Stepwise mutation of an antibody Fv against a DUF1870 family protein

The target is a DUF1870 family protein from Mobiluncus mulieris.

Target sequence: MTPLEFQAIRQIIGYSVKELADYLGANPSSITRWSSEETPIPTRIETATNTLLQKFIAGVAVAAAGRLPVATTAIEYEPLAEKISAQLGFPVPWFTYRALIGAGMLRLVSAAPIF

Starting Fv, numbered sequentially along each chain: VH: QVQLQESGPGLVKPSETLSLTCTVSGGSIYNPNVLWGWIRQPPGKGLEWIGSILGSKYANYNPSLKSRVTISVDTSKNQFSLKMNSMTAADTAVYYCARLRVLVELSEVPTIIKYFDYWGQGTLVTVSS VL: QSALTQPPSVSGAPGQRVAISCTGSSANIGAGLPVHWYQQLPRTAPKLLIYGNNLRPSGVPDRFSGSQSGTSASLVITGLQPEDEADYFCQSYDFRLVAEVFGTGTKVTVL

Predicted structure:
Amino acid sequence: MTPLEFQAIRQIIGYSVKELADYLGANPSSITRWSSEETPIPTRIETATNTLLQKFIAGVAVAAAGRLPVATTAIEYEPLAEKISAQLGFPVPWFTYRALIGAGMLRLVSAAPIF
Amino acid sequence: QVQLQESGPGLVKPSETLSLTCTVSGGSIYNPNVLWGWIRQPPGKGLEWIGSILGSKYANYNPSLKSRVTISVDTSKNQFSLKMNSMTAADTAVYYCARLRVLVELSEVPTIIKYFDYWGQGTLVTVSS
Amino acid sequence: QSALTQPPSVSGAPGQRVAISCTGSSANIGAGLPVHWYQQLPRTAPKLLIYGNNLRPSGVPDRFSGSQSGTSASLVITGLQPEDEADYFCQSYDFRLVAEVFGTGTKVTVL
Repeated sequence: MTPLEFQAIRQIIGYSVKELADYLGANPSSITRWSSEETPIPTRIETATNTLLQKFIAGVAVAAAGRLPVATTAIEYEPLAEKISAQLGFPVPWFTYRALIGAGMLRLVSAAPIF
Repeated sequence: QVQLQESGPGLVKPSETLSLTCTVSGGSIYNPNVLWGWIRQPPGKGLEWIGSILGSKYANYNPSLKSRVTISVDTSKNQFSLKMNSMTAADTAVYYCARLRVLVELSEVPTIIKYFDYWGQGTLVTVSS
Repeated sequence: QSALTQPPSVSGAPGQRVAISCTGSSANIGAGLPVHWYQQLPRTAPKLLIYGNNLRPSGVPDRFSGSQSGTSASLVITGLQPEDEADYFCQSYDFRLVAEVFGTGTKVTVL
């Protein structure tokens, strides 16, 4: 996994540096260093990041099937975040929820997996 | 090897609050690929999912129990807990803690698979005056 | 109505085949959500037997098999043995309830 790929995965999922650090059990500064070519990405971190991406892809399929509760604003989403995160098996903050909805629409129109 | 052990009172008075704790050993309670759950079984009856928690803050509950149930995690003690308010005789059951494993199957339709792979031994909770 | 329904009991002689049905709806099994199976020996905690419809964890004999079709799933035990006498529960996810759901349970009796 390249530093560009690591950074791009975080951005596509809609995680902040802190949210990804919390998920990986790492310091936020390590996220920055792995994204910027300053240090090599450990195998444990590559594996965990790929697993998170796979969970996101599965969540996109759930969204495309219309099986997520609907929220149109961050305020509407706030009481749903815990439930949706537990449903999908990974933390789904507001920007991740929006990414799932948007990628779900892309999946429907393309009839192909998200890249 | 991950092991789970329930602890708490075996007797609760009607209208009072049940508090149970599950101690996780042989592995960290912090694991992004699992949820921690509570299931109960009335004597001679079936299994009922109470709720599950991802990490320390993302909980989902059985809709029939949601108004009176809270699940929480104490990462410093490697424990998670169940609190159930307003207990009645109908809540008499064996209470299990369990680990809910999360996998992704990347077939034609990517699918999230969640199943209970490790269970505690269970603790009987009787609600009686 | 219960989200997943199982027959209350099935029985068979040693060496025979028994099948346990798990009937759901379009909100769970019929939506393609996986079915898992648990064995509960008398006075013990449930134990994972089958996950992802048909996958066996390490240590589970190959005489246990699972399948899914439409809104239903099936657990099949071939070569029935005395130690298979237990309660069996299916489990899946229901996307309308947003809940993990267990079946009503089936007691297997070995004659």

All structures and effects on binding here are a model's predictions, presumably reasonable but never measured.

Step 1 makes VH K57Y in the starting design, our initial reference. Lys57, in CDR-H2, only grazes target Glu82. The mutation is predicted to impair binding severely and is dropped. Tyr57 grazes the same residue, so the contacts do not explain the result, though losing a positive charge near a glutamate may matter.

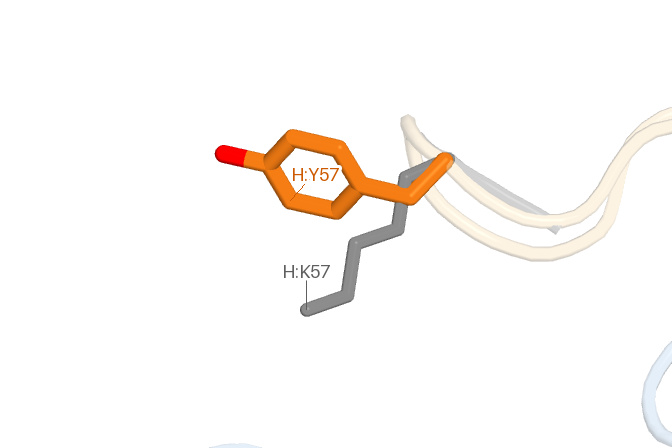
VH K57Y, with the old side chain gray and the new one orange; target residues, blue in other close-ups, are too distant to be drawn. The close-ups each come from a single predicted structure, whose polar contacts are dashed; the description keeps to bonds found in a majority of the models.

Step 2 combines VH Y30Q and VH K57R. Tyr30, in CDR-H1, hydrogen-bonds to the backbone of target Asp22, Tyr23 and Gly25 and rests against that glycine, while Lys57 brushes target Glu82. Predicted affinity is about the same, and the reference stays. Gln30 has no lasting contact, Arg57 skims target Asp22 and Glu82, and VH Lys66 comes near the similarly charged target Lys83. Either the bonds from Tyr30 are worth little, or arginine makes up for their loss.

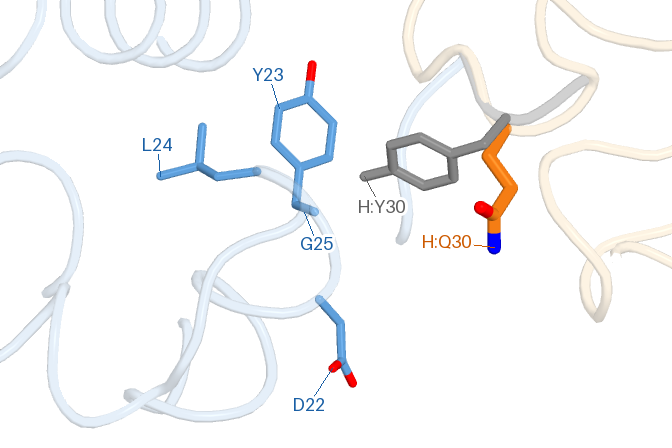
VH Y30Q beside target Asp22, Tyr23, Leu24 and Gly25.

Step 3 pairs VH S107G with VL F95Y. Ser107, in CDR-H3, has no consistent partner on the target, and Phe95, in CDR-L3, lies against target Arg67. The pair roughly matches the reference in silico and is not kept. Gly107 is also unengaged, and Tyr95 still lies against Arg67, probably because either ring offers arginine a similar flat surface.

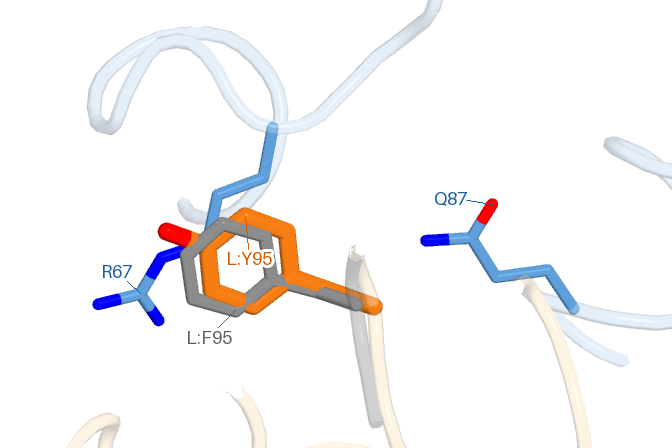
VL F95Y with target Arg67 and Gln87.

Step 4 introduces VH V102Y and VH V104L in CDR-H3, where Val102 touches target Gly89 and Val104 meets target Gln54 and Lys55. Together they are expected to reduce affinity sharply, and both are discarded. The complex can no longer be placed with confidence, so there are no new contacts to interpret. The larger side chains may crowd the loop, but neither mutation can be singled out.

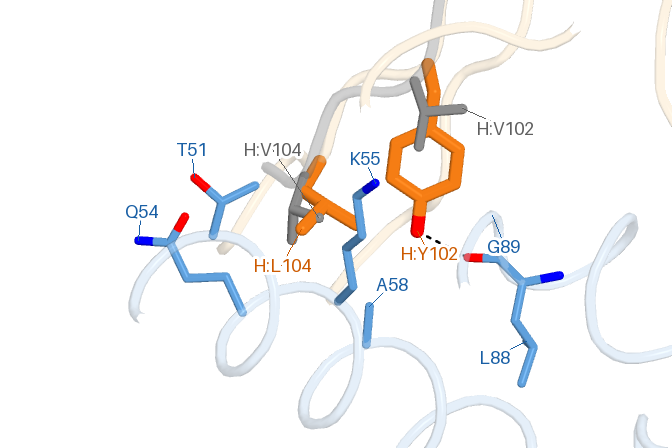
VH V102Y and V104L among target Thr51, Gln54, Lys55, Ala58, Leu88 and Gly89.

Step 5 is VL Y93F, which removes the hydroxyl from a CDR-L3 ring resting on target Gln87. This design outperforms the reference in silico and replaces it. Phe93 keeps the Gln87 contact, and VH Lys66 approaches target Lys83, hardly an obvious benefit. The contacts leave the gain unexplained. One possibility is that the hydroxyl, having no hydrogen bond to the target, was costly to shield from water.

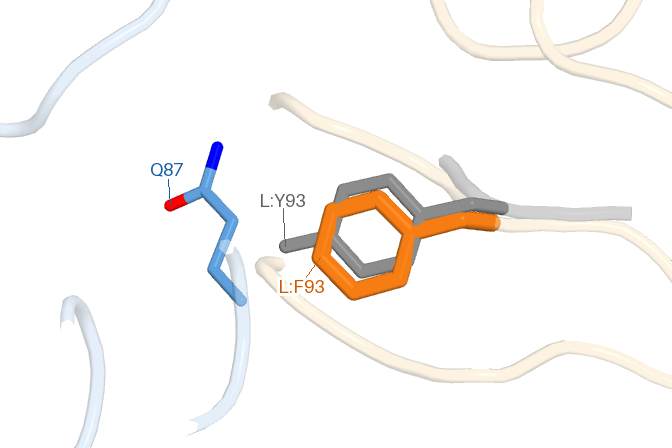
VL Y93F next to target Gln87.

Step 6 tries VH L35N in CDR-H1, where Leu35 sits against target Ala86. A large loss of affinity is expected, so leucine stays. Asn35 makes no stable contact, and the disturbance spreads: VH Leu54 leaves target Ser85, while VH Asn60 and Lys66 move away from target Lys83. A polar amide is presumably a poor substitute for leucine against an alanine methyl group.

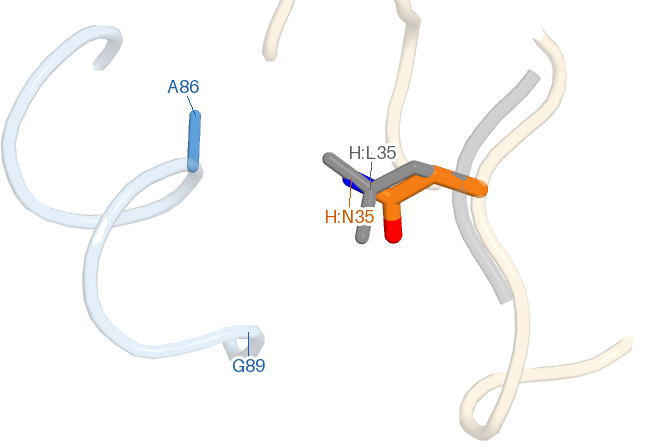
VH L35N with target Ala86 and Gly89.

Step 7 returns to VL F95Y, now as the only mutation on a reference carrying VL Phe93. Phe95 leans on target Arg67. Predicted binding is essentially unchanged, and the mutation is set aside. Tyr95 holds the same contact, while VH Leu54 loses touch with target Pro91. The added hydroxyl seems tolerated without contributing much.

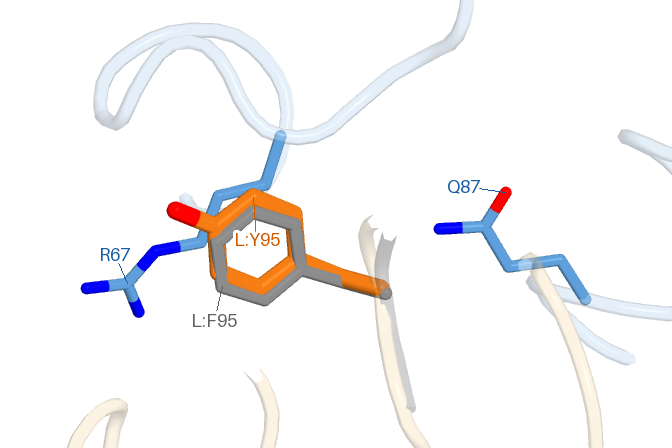
VL F95Y near target Arg67 and Gln87.

Step 8 joins VH A59P to VL F95Y. Ala59, in CDR-H2, only just reaches target Glu82 and Lys83, and Phe95 rests on target Arg67. The combination is predicted to improve binding, and both mutations enter the reference. Pro59 settles against Glu82, Tyr95 stays on Arg67, and VH Lys66 is no longer close to Lys83. Since F95Y alone was neutral, proline is the likelier source of the gain, although the mutations could cooperate. Its ring adds contact surface and restricts the backbone, which may steady the loop, and separating the lysines may also help.

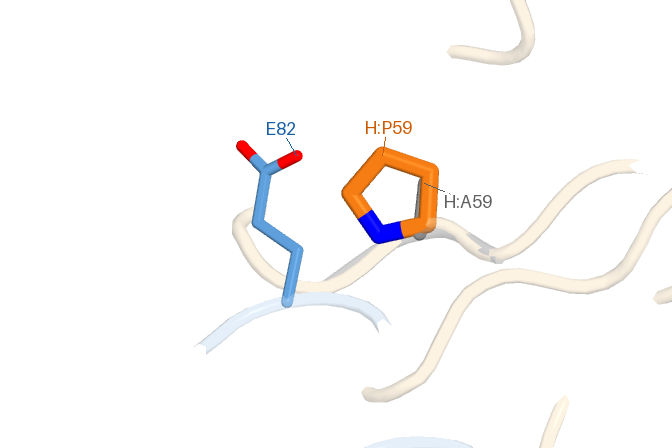
VH A59P beside target Glu82.

Step 9 makes VH L54I. Leu54, in CDR-H2, nestles against target Ser85, Gly89, Phe90 and Pro91, where a helix gives way to a loop. The variant underperforms badly in silico and is rejected. Ile54 touches the same residues, VH Tyr58 gains contact with target Ala81, and VH Lys66 returns toward target Lys83. That pairing of like charges also accompanied the gain in step 5, so it is a weak explanation. Perhaps isoleucine, which branches nearer the backbone, fits less comfortably in a way the contacts do not reveal.

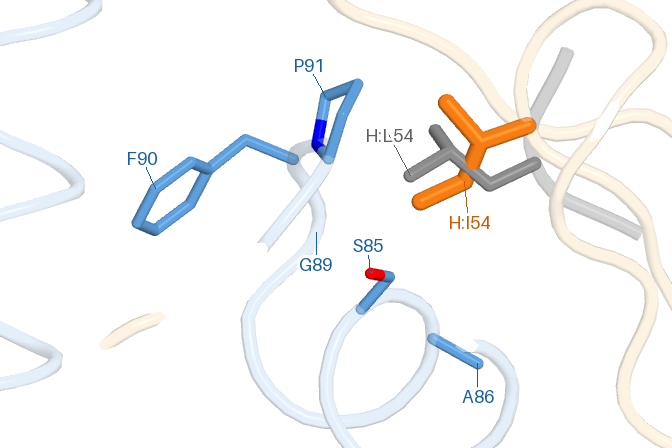
VH L54I with target Ser85, Ala86, Gly89, Phe90 and Pro91.

Step 10 tests VL A31F in CDR-L1, where the backbone of Ala31 hydrogen-bonds to target Arg67. The mutation is expected to reduce affinity greatly, and the reference stands. Phe31 presses against target Ala65 and Arg67, but the backbone bond is gone. VL Tyr95 gains a hydrogen bond to Arg67, while VH Asn60 loses target Lys83. The bulky ring probably displaces the arginine from a more favorable arrangement.

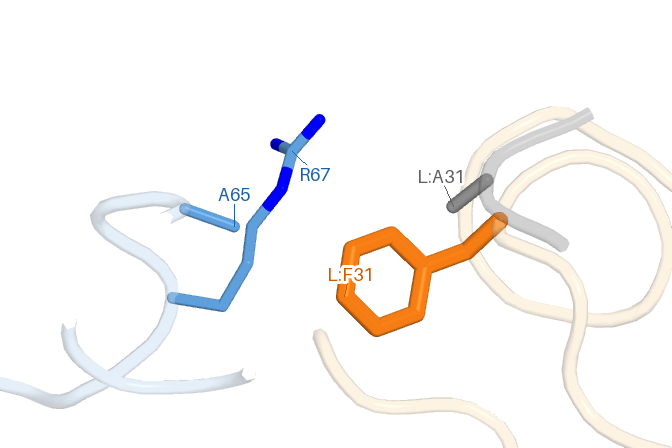
VL A31F alongside target Ala65 and Arg67.

Step 11 introduces VH V104Y. Val104 lies on the target helix bearing Gln54 and Lys55 and touches both. Tyrosine is expected to enhance affinity, and this design becomes the reference. Tyr104 lies against target Lys55 and Ala58 and hydrogen-bonds to the backbone of target Leu88 and Gly89. The rest of CDR-H3 adjusts: Leu106 gains target Ala58, Pro110 shifts from target Ile57 to Ala61, and Val102 lets go of target Gly89. Tyrosine seems to suit this site because its ring can cover one helix while its hydroxyl reaches backbone at the end of another, something valine cannot do.

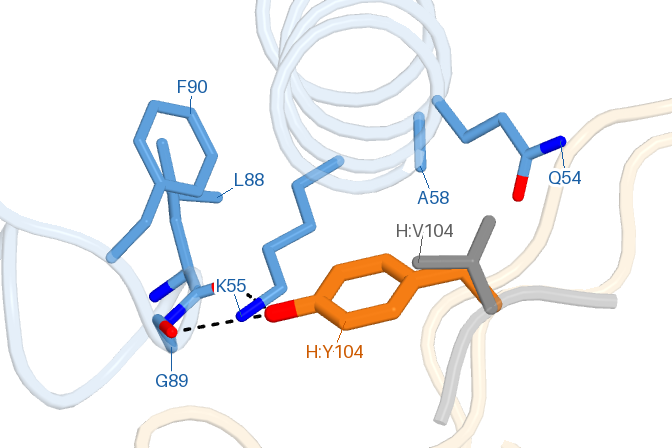
VH V104Y among target Gln54, Lys55, Ala58, Leu88, Gly89 and Phe90.

Step 12 combines VH K114Y and VL A31N. Lys114, in CDR-H3, hydrogen-bonds to the backbone of target Ala86 and Gln87, and Ala31 bonds through its own backbone to target Arg67. Binding is predicted to be strongly impaired, so neither mutation is retained. Tyr114 rests on Gln87 and keeps that backbone bond, but loses the one to Ala86. Asn31 keeps its backbone bond and adds a side-chain bond to Arg67. Elsewhere, VH Leu106 gains target Ile57, while VH Pro32 and Leu54 lose target Tyr23 and Ser85, respectively. Losing the lysine or enlarging VL position 31 could each be responsible.

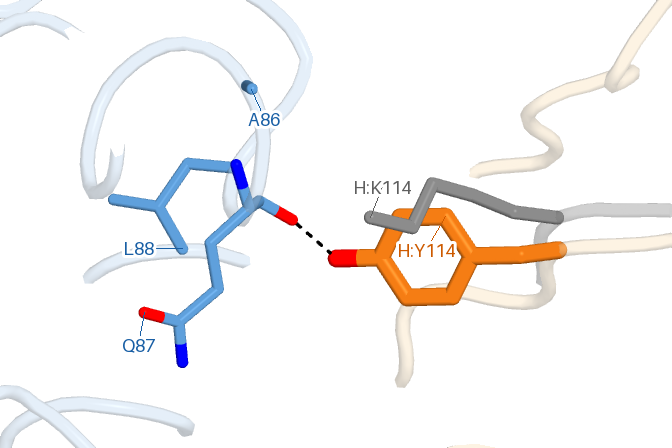
VH K114Y with target Ala86, Gln87 and Leu88.

Step 13 makes VH K114Q alone, again replacing the lysine that bonds to the backbone of target Ala86 and Gln87. It underperforms the reference in silico and is not adopted. Gln114 preserves those bonds, which points to charge as the likely difference. Backbone carbonyls at the C-terminal end of a helix carry partial negative charge, and neither glutamine nor tyrosine complements them with a positive group.

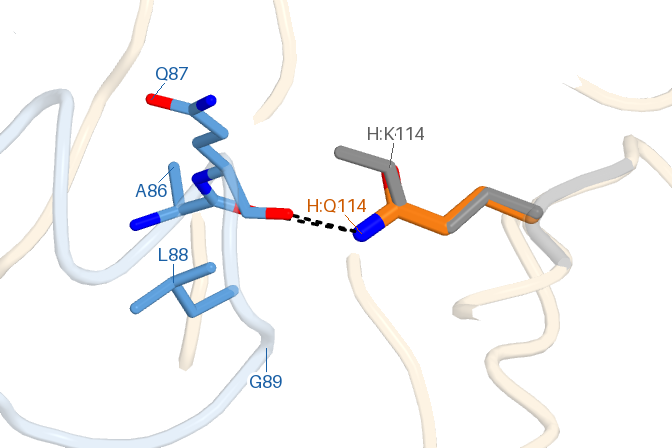
VH K114Q beside target Ala86, Gln87, Leu88 and Gly89.

Step 14 is VH Y58L, at a CDR-H2 tyrosine that spreads across target Glu82, Ser85 and Pro91. The prediction is a steep fall in affinity, and tyrosine remains. Leu58 finds no persistent contact, suggesting that a shorter, branched side chain cannot span the surface the ring covers.

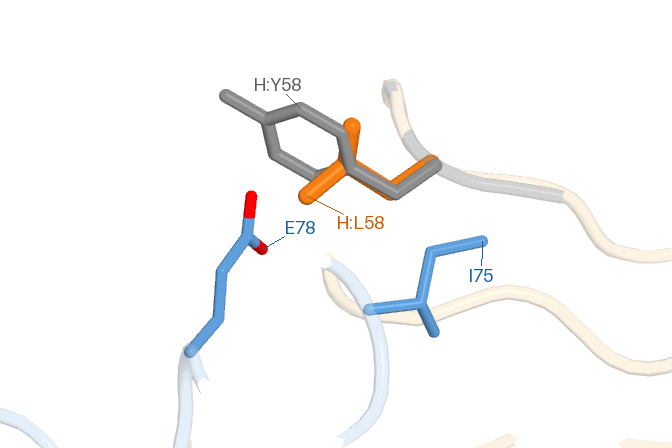
VH Y58L, with the old binder superimposed on the new pose and target Ile75 and Glu78 drawn.

Step 15 tries VL V98A in CDR-L3, where Val98 touches target Pro69, Lys83 and Gln87. The mutation is predicted to impair binding and is left out. Ala98 reaches only Lys83, although VH Asn60 gains contact with target Ala86. Valine's methyl groups apparently fill space that alanine leaves empty.

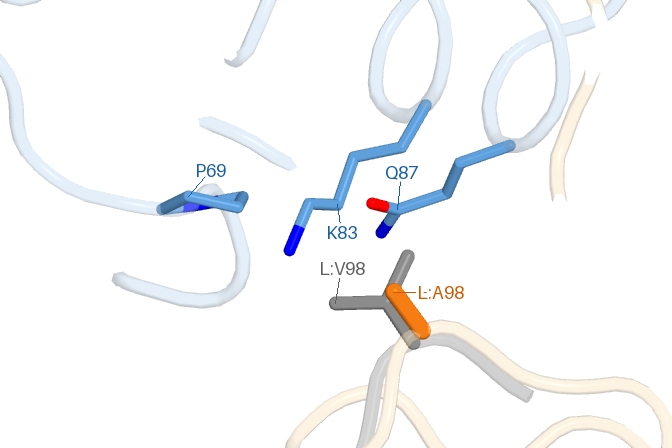
VL V98A with target Pro69, Lys83 and Gln87.

The best design is the reference set in step 11, carrying VH A59P and V104Y with VL Y93F and F95Y. It far outperforms the starting Fv in silico, and its interface is predicted with confidence.

Final sequence: VH: QVQLQESGPGLVKPSETLSLTCTVSGGSIYNPNVLWGWIRQPPGKGLEWIGSILGSKYPNYNPSLKSRVTISVDTSKNQFSLKMNSMTAADTAVYYCARLRVLYELSEVPTIIKYFDYWGQGTLVTVSS VL: QSALTQPPSVSGAPGQRVAISCTGSSANIGAGLPVHWYQQLPRTAPKLLIYGNNLRPSGVPDRFSGSQSGTSASLVITGLQPEDEADYFCQSFDYRLVAEVFGTGTKVTVL

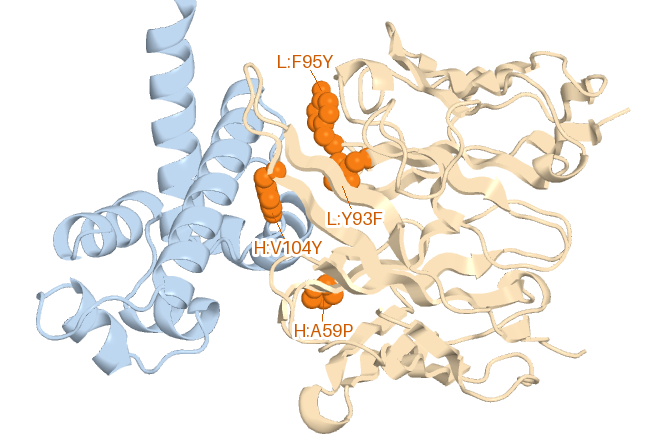
The final complex, with the target pale blue, the Fv pale orange and side chains that differ from the start as orange spheres.

The predictions favor a binder that surrounds target residues Glu82 to Pro91. On VH, they favor leucine at 35 against target Ala86, leucine rather than isoleucine at 54, an aromatic ring at 58 and probably proline at 59 against target Glu82. They also favor VH Tyr104, bridging the target's Lys55 helix and the backbone of Leu88 and Gly89, and a positive VH Lys114 at the nearby helix end. On VL, they prefer phenylalanine at 93 and valine at 98 around target Gln87, with a small residue at 31 and either phenylalanine or tyrosine at 95 beside target Arg67.

The same predictions argue against shrinking VH Tyr58 or VL Val98, making VH position 35 polar, placing a bulky ring at VL position 31, combining VH V102Y with V104L, or removing the positive charge at VH position 57 or 114.